# Fitting a nanobody to a strand edge and its neighbouring helices

This site on a GIY-YIG domain-containing protein from Veillonella combines a strand edge, hydrophobic side chains and scattered acidic groups. A binder has to cover the greasy surface while compensating the polar groups for the water they lose.

Target sequence: MSQFYTYMVECADGSLYTGWTVDLKQRVAAHNGEIPGGSKYTRTRRPVSLVWFTAFDRKQDAQSMEYQVKRMPREQKRALVAAFAKANPTLIDDILQGV

Starting nanobody (VHH): EVQLVESGGGLVQPGGSLRLSCAASGFTFSIFFEIHWVRRAPGKGEELVARLLLYHGKTYYADSVKGRFTISADISKNTAYLQMNSLRVEDTAVYYCARVFVGNPAEPSNSYQSHWGQGTLVTVSS

Co-folded model of the target and the binder:
């Protein structure tokens, strides 16, 4: 069953970038210039770190969540990041290392 | 088809115990999910009773049940459990389990990624 992700990366300047993807590892690598792709926003703000994500069974749901998160105040985005890290302290590292 | 089936409810006297089960099919428990138990008493809204984070096995409980209820899972059986001890009349409700993706900001009852079972009735009465 395919998964679709909504995520945030934290950029070197402390700003947050929100996106969606089918592959978190590849998308983070692209943002960091390790493979082609990424975005103009993150290209000048590397390195970036994955700091939050959620998942959906359907693409349109991940895209809807991306829209919602982009519209959140910075304080609310930071609250999502903090809650995720508290609940899932090693999950992001495990995903990015391919486990 | 994603499905969750609750069982183990019944009639029990105050102070008694019950163990509820939540058997999953159509998906496998994974590190990307939390399992929630939610209850609905007659004339009341939904109450989140317990959460299990499958990645680390960490648990969270409503204050109303803390110390009396224990959530757990057996990954090999694709099944979650709610052990309910020292039951009170106030625990009378239909109990539901739900699958919730990690990181989802929505409340479990409002999450469009939550999948609910049909529920199992627990009645605590003399």

Nothing here was measured: every structure and outcome is a prediction. Numbering is sequential along each chain, without an antibody scheme, and all substitutions are in the binder.

## 1. Position 53

Isoleucine in place of Leu53, in CDR2, left predicted binding about the same. Leucine had rested against target Ala87, whereas its isomer only grazed Ala87 and Asn88. The starting design remained the running best.

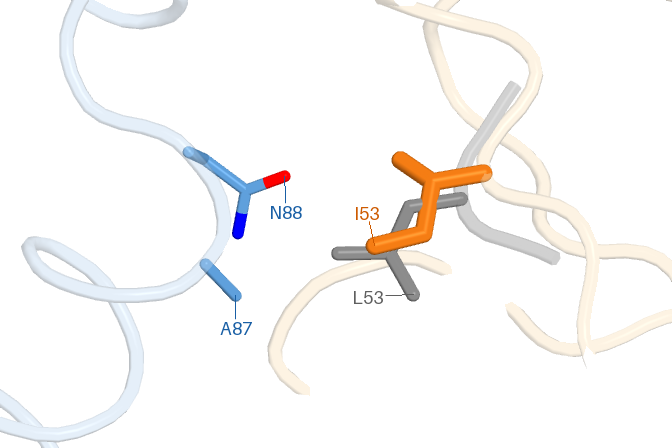
Isoleucine (orange) in place of Leu53 (gray), with target Ala87 and Asn88 in blue. Throughout, dashed lines are the polar contacts of just the one model drawn; the description keeps to bonds found in a majority of the models.

## 2. Positions 32, 53, 55 and 101

With tyrosine in place of Phe32, glutamine in place of Leu53, arginine in place of Tyr55 and leucine in place of Phe101, the modelled interface deteriorated. The original residues had covered target Phe53, Ala87, Leu91 and Phe56, respectively. Lost hydrophobic packing is a plausible cause, but the variant could not be placed reliably.

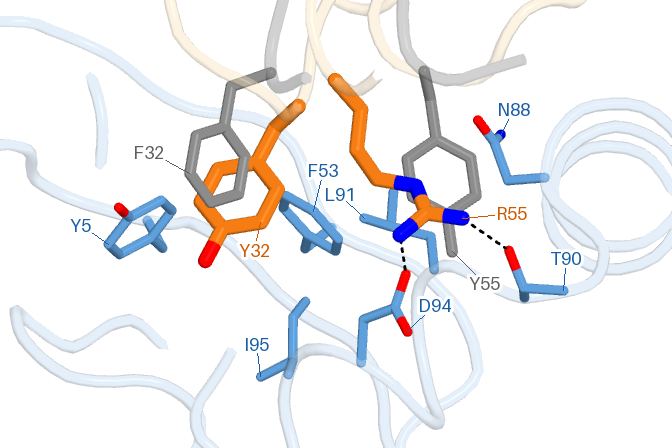
Arginine in place of Tyr55 and tyrosine in place of Phe32, with target Phe53, Leu91 and Asp94.

## 3. Positions 30, 31, 56 and 113

Asparagine in place of Ser30, lysine in place of Ile31, aspartate in place of His56 and phenylalanine in place of Gln113 made no appreciable difference to predicted binding. Lysine kept isoleucine's contact with target Leu91. Phe113 found no steady partner, although glutamine had touched target Phe56 and hydrogen-bonded to Asp61. The set was not kept.

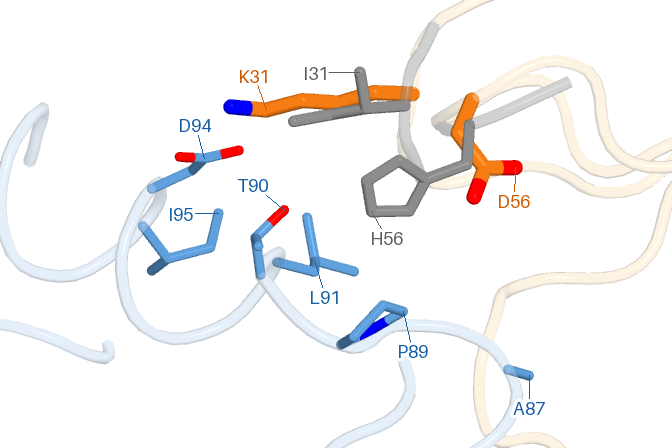
Lysine in place of Ile31 and aspartate in place of His56, with target Ala87, Pro89 and Leu91.

## 4. Position 104

With tryptophan in place of Asn104, in CDR3, the nanobody was predicted to bind more weakly. Asn104 had made a backbone hydrogen bond to target Thr54. No dependable arrangement emerged for the variant, perhaps because an indole is too bulky beside that strand.

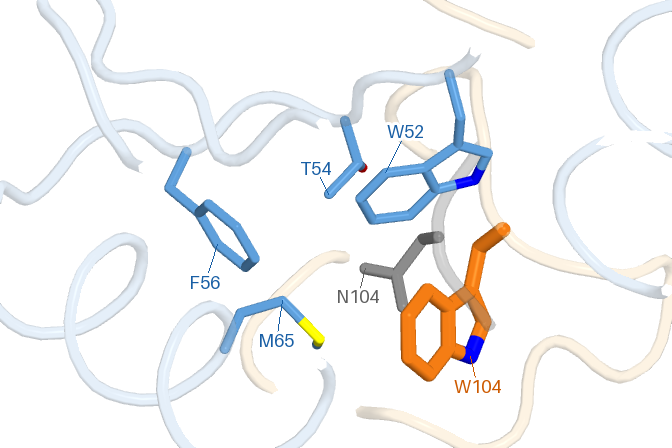
Tryptophan in place of Asn104, with target Thr54, Phe56 and Met65.

## 5. Positions 53, 104, 108 and 113

This trial combined isoleucine in place of Leu53, valine in place of Asn104, leucine in place of Pro108 and phenylalanine in place of Gln113. The modelled interface improved, and this became the running best.

Val104 traded the backbone bond for packing against target Phe56, Leu108 reached target Met65, and Phe113 covered target Phe56, Ser64, Met65 and Gln68. Binder Glu107 also gained a hydrogen bond to target Gln76. Phe113 had found no partner in trial 3, so the new hydrophobic residues may have supported one another, though none can be credited alone.

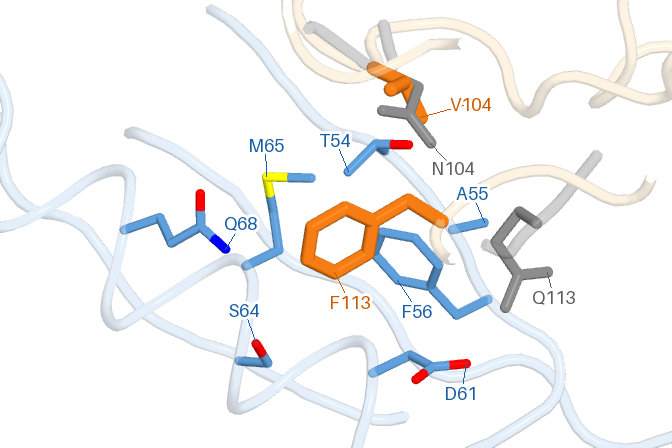
Phenylalanine in place of Gln113 and valine in place of Asn104, with target Phe56, Ser64, Met65 and Gln68.

## 6. Position 30

Asparagine in place of Ser30 left the modelled interface about as good as before, and was not carried forward. Neither small polar residue held a lasting target contact from this CDR1 position.

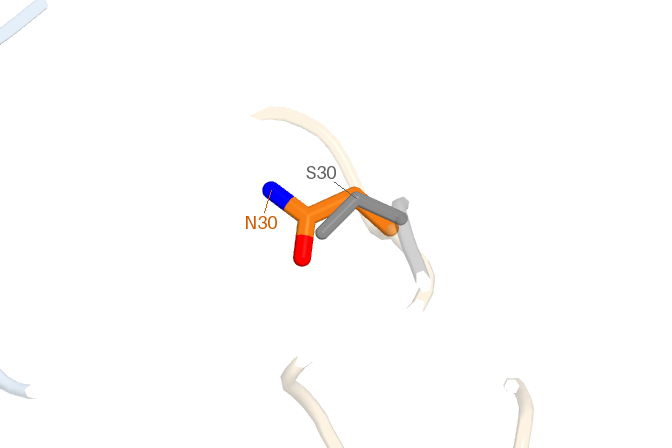
Asparagine in place of Ser30, with no target residue near enough to draw.

## 7. Position 103

Serine in place of Gly103 gave a variant predicted to bind more weakly. Glycine had made a backbone hydrogen bond to target Trp52, and with serine the binding geometry became uncertain. This part of CDR3 may lack room for a side chain or need glycine's backbone freedom.

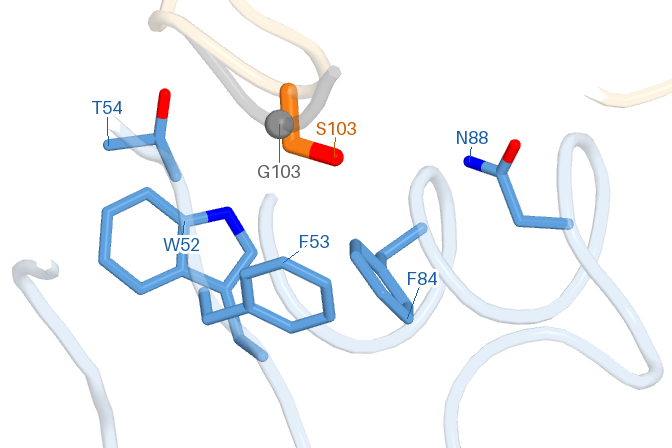
Serine in place of Gly103, with target Trp52, Phe53 and Phe84.

## 8. Position 56

Asparagine in place of His56 improved the modelled interface and was kept. Both residues hydrogen-bonded to the backbone of target Ala87, but now binder Lys58 also bonded to the backbone of target Lys86. The smaller amide may have let CDR2 settle against the end of that helix.

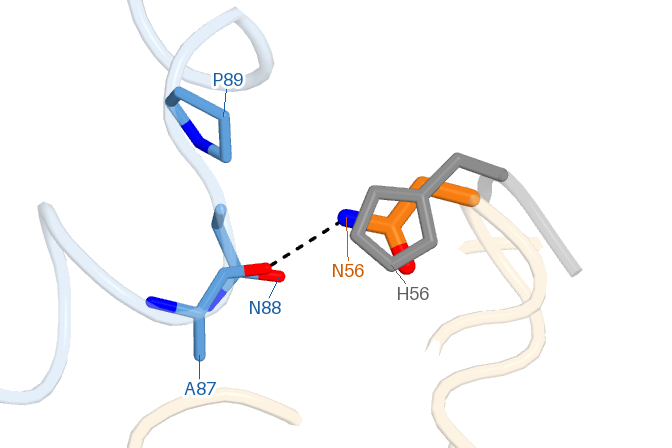
Asparagine in place of His56, with target Ala87, Asn88 and Pro89.

## 9. Positions 56, 58, 101 and 113

With leucine in place of each of Asn56, Lys58 and Phe113, and asparagine in place of Phe101, the design was predicted to bind far more weakly. The side chains suited to bonding with the backbone of target Lys86 and Ala87 were gone, as were the rings against target Phe56. No trustworthy complex resulted, and the losses cannot be separated.

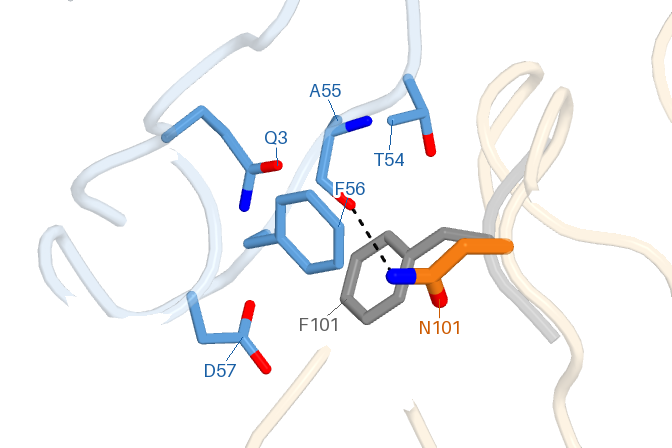
Asparagine in place of Phe101, with target Ala55, Phe56 and Asp57.

## 10. Positions 55, 101, 103 and 105

Lysine in place of Tyr55, proline in place of Phe101, histidine in place of Gly103 and isoleucine in place of Pro105 made the modelled interface deteriorate sharply. Tyr55 had hydrogen-bonded to target Thr90 and Asp94, and the others lay in and around the strand-pairing stretch of CDR3. Proline and histidine could have distorted that stretch, but the placement was too uncertain to tell.

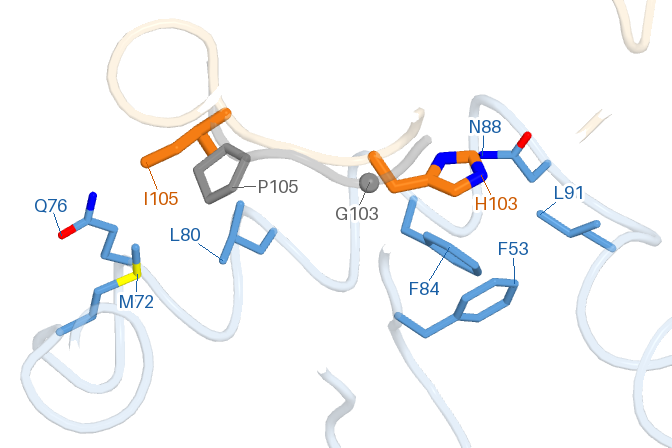
Histidine in place of Gly103 and isoleucine in place of Pro105, with target Phe53, Met72 and Leu80.

## 11. Position 58

Carrying aspartate in place of Lys58, the nanobody was predicted to bind much more weakly. The hydrogen bond to the backbone of target Lys86 disappeared, and binder Ile53 lost its packing against target Ala87. A carboxylate cannot donate to a backbone carbonyl, and negative charge probably suits this helix end poorly.

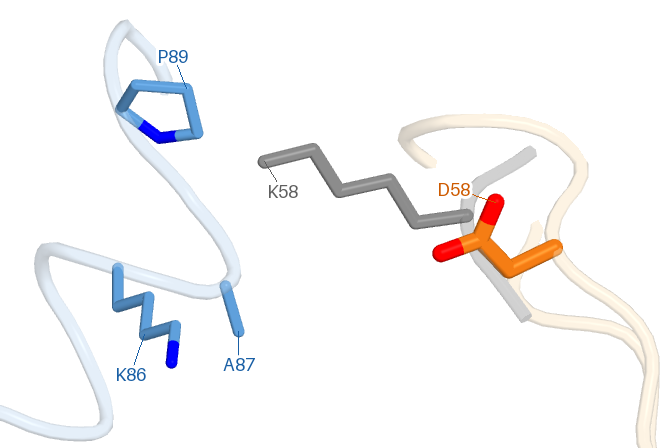
Aspartate in place of Lys58, with target Lys86, Ala87 and Pro89.

## 12. Position 101

With tyrosine in place of Phe101, the design was predicted to bind more tightly and became the running best. The ring stayed against target Ala55 and Phe56, while new hydrogen bonds reached the side chain and backbone of target Asp57. The hydroxyl apparently added polar contacts without sacrificing packing.

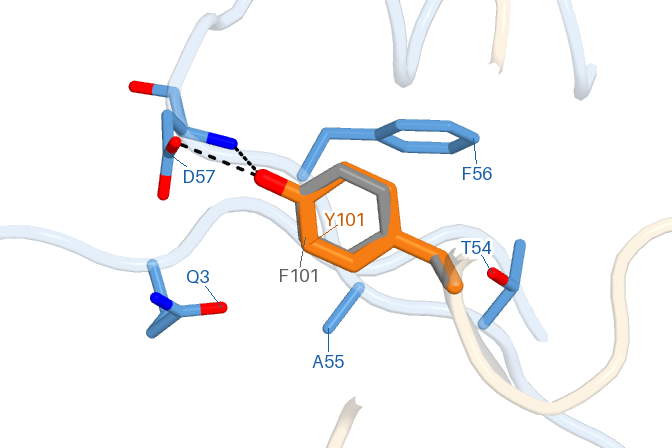
Tyrosine in place of Phe101, with target Ala55, Phe56 and Asp57.

## 13. Position 107

Valine in place of Glu107, in CDR3, caused the modelled interface to deteriorate. Glutamate had hydrogen-bonded to target Gln76. Short, nonpolar valine offered no lasting contact in return, which likely explains the decline.

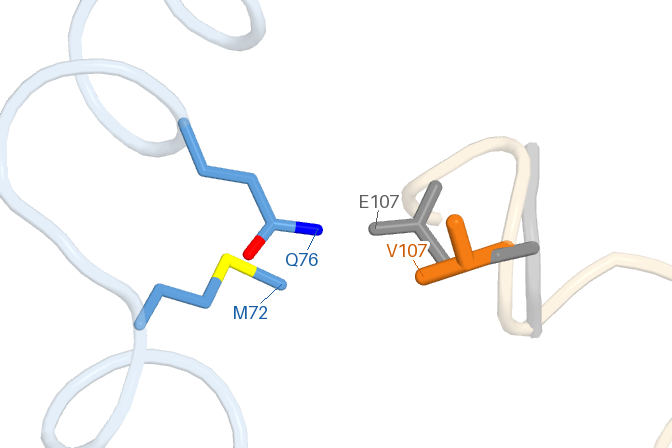
Valine in place of Glu107, with target Met72 and Gln76.

## 14. Position 33

Asparagine in place of Phe33, in CDR1, produced a new running best, predicted to bind more tightly. Neither residue consistently touched the target, so the contacts do not explain the gain.

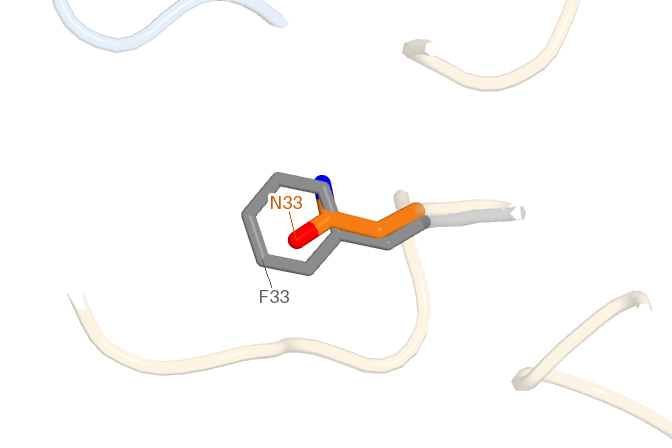
Asparagine in place of Phe33, with no target residue near enough to draw.

## 15. Positions 32, 55, 101 and 113

With leucine in place of Phe32, phenylalanine in place of Tyr55, methionine in place of Tyr101 and asparagine in place of Phe113, the modelled interface deteriorated greatly. Leu32 retained only target Phe53 from a broad patch, the hydrogen bonds from the tyrosines to target Asp94 and Asp57 vanished, and Asn113 had no steady partner. Any of these losses could have contributed.

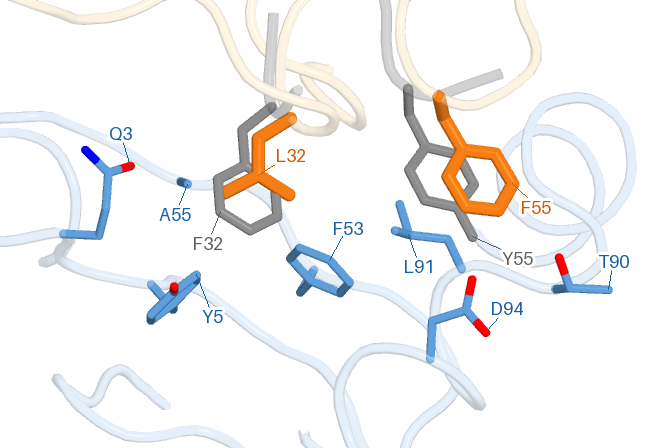
Leucine in place of Phe32 and phenylalanine in place of Tyr55, with target Phe53, Leu91 and Asp94.

## 16. Position 105

Phenylalanine in place of Pro105 yielded a design predicted to bind far more weakly. Proline had nestled among target Met65, Met72 and Leu80, whereas phenylalanine lay against Leu80, Ala83 and Phe84. Binder Ile53 and Asn56 lost their hold on target Ala87, suggesting that fitting the larger ring displaced CDR2.

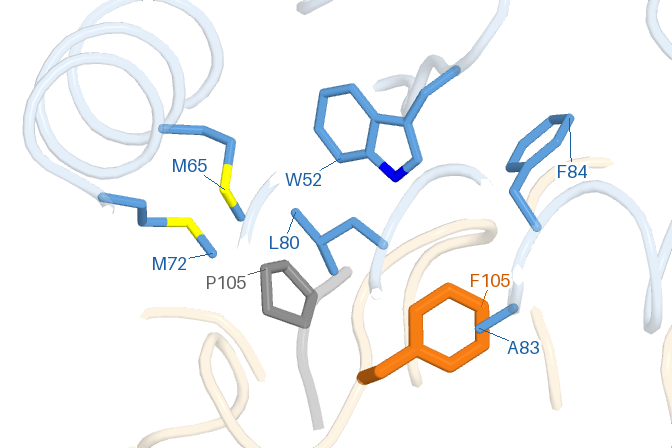
Phenylalanine in place of Pro105, with target Met65, Met72, Leu80 and Phe84.

## What this target wants from a binder

The best design overall came from trial 14 and was predicted to bind far more tightly than the start. It carried the new residues Asn33, Ile53, Asn56, Tyr101, Val104, Leu108 and Phe113.

Final sequence: EVQLVESGGGLVQPGGSLRLSCAASGFTFSIFNEIHWVRRAPGKGEELVARLILYNGKTYYADSVKGRFTISADISKNTAYLQMNSLRVEDTAVYYCARVYVGVPAELSNSYFSHWGQGTLVTVSS

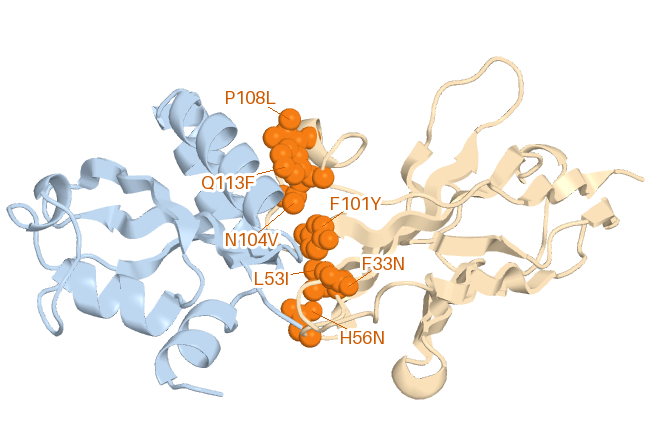
The final complex, with the target pale blue, the binder pale orange and side chains that differ from the start as orange spheres.

The predictions favor a CDR3 that pairs its backbone with target Thr54 and Trp52 through Val102 and Gly103. Around it, hydrophobic Val104, Pro105, Leu108 and Phe113 cover the patch centred on target Met65, while aromatic Phe32 spans the surface around target Phe53.

They also favor well-matched polar groups: tyrosines at 55 and 101 that both pack and bond to target Asp94 and Asp57, Arg99 in a salt bridge with target Asp57, and Glu107 facing target Gln76. In CDR2, Asn56 and Lys58 suit the backbone of target Ala87 and Lys86.

Single substitutions argue against serine at 103, large aromatics at 104 or 105, an acid at 58 and valine at 107. Replacing several interface aromatics together also consistently weakened predicted binding, although their individual shares remain unresolved.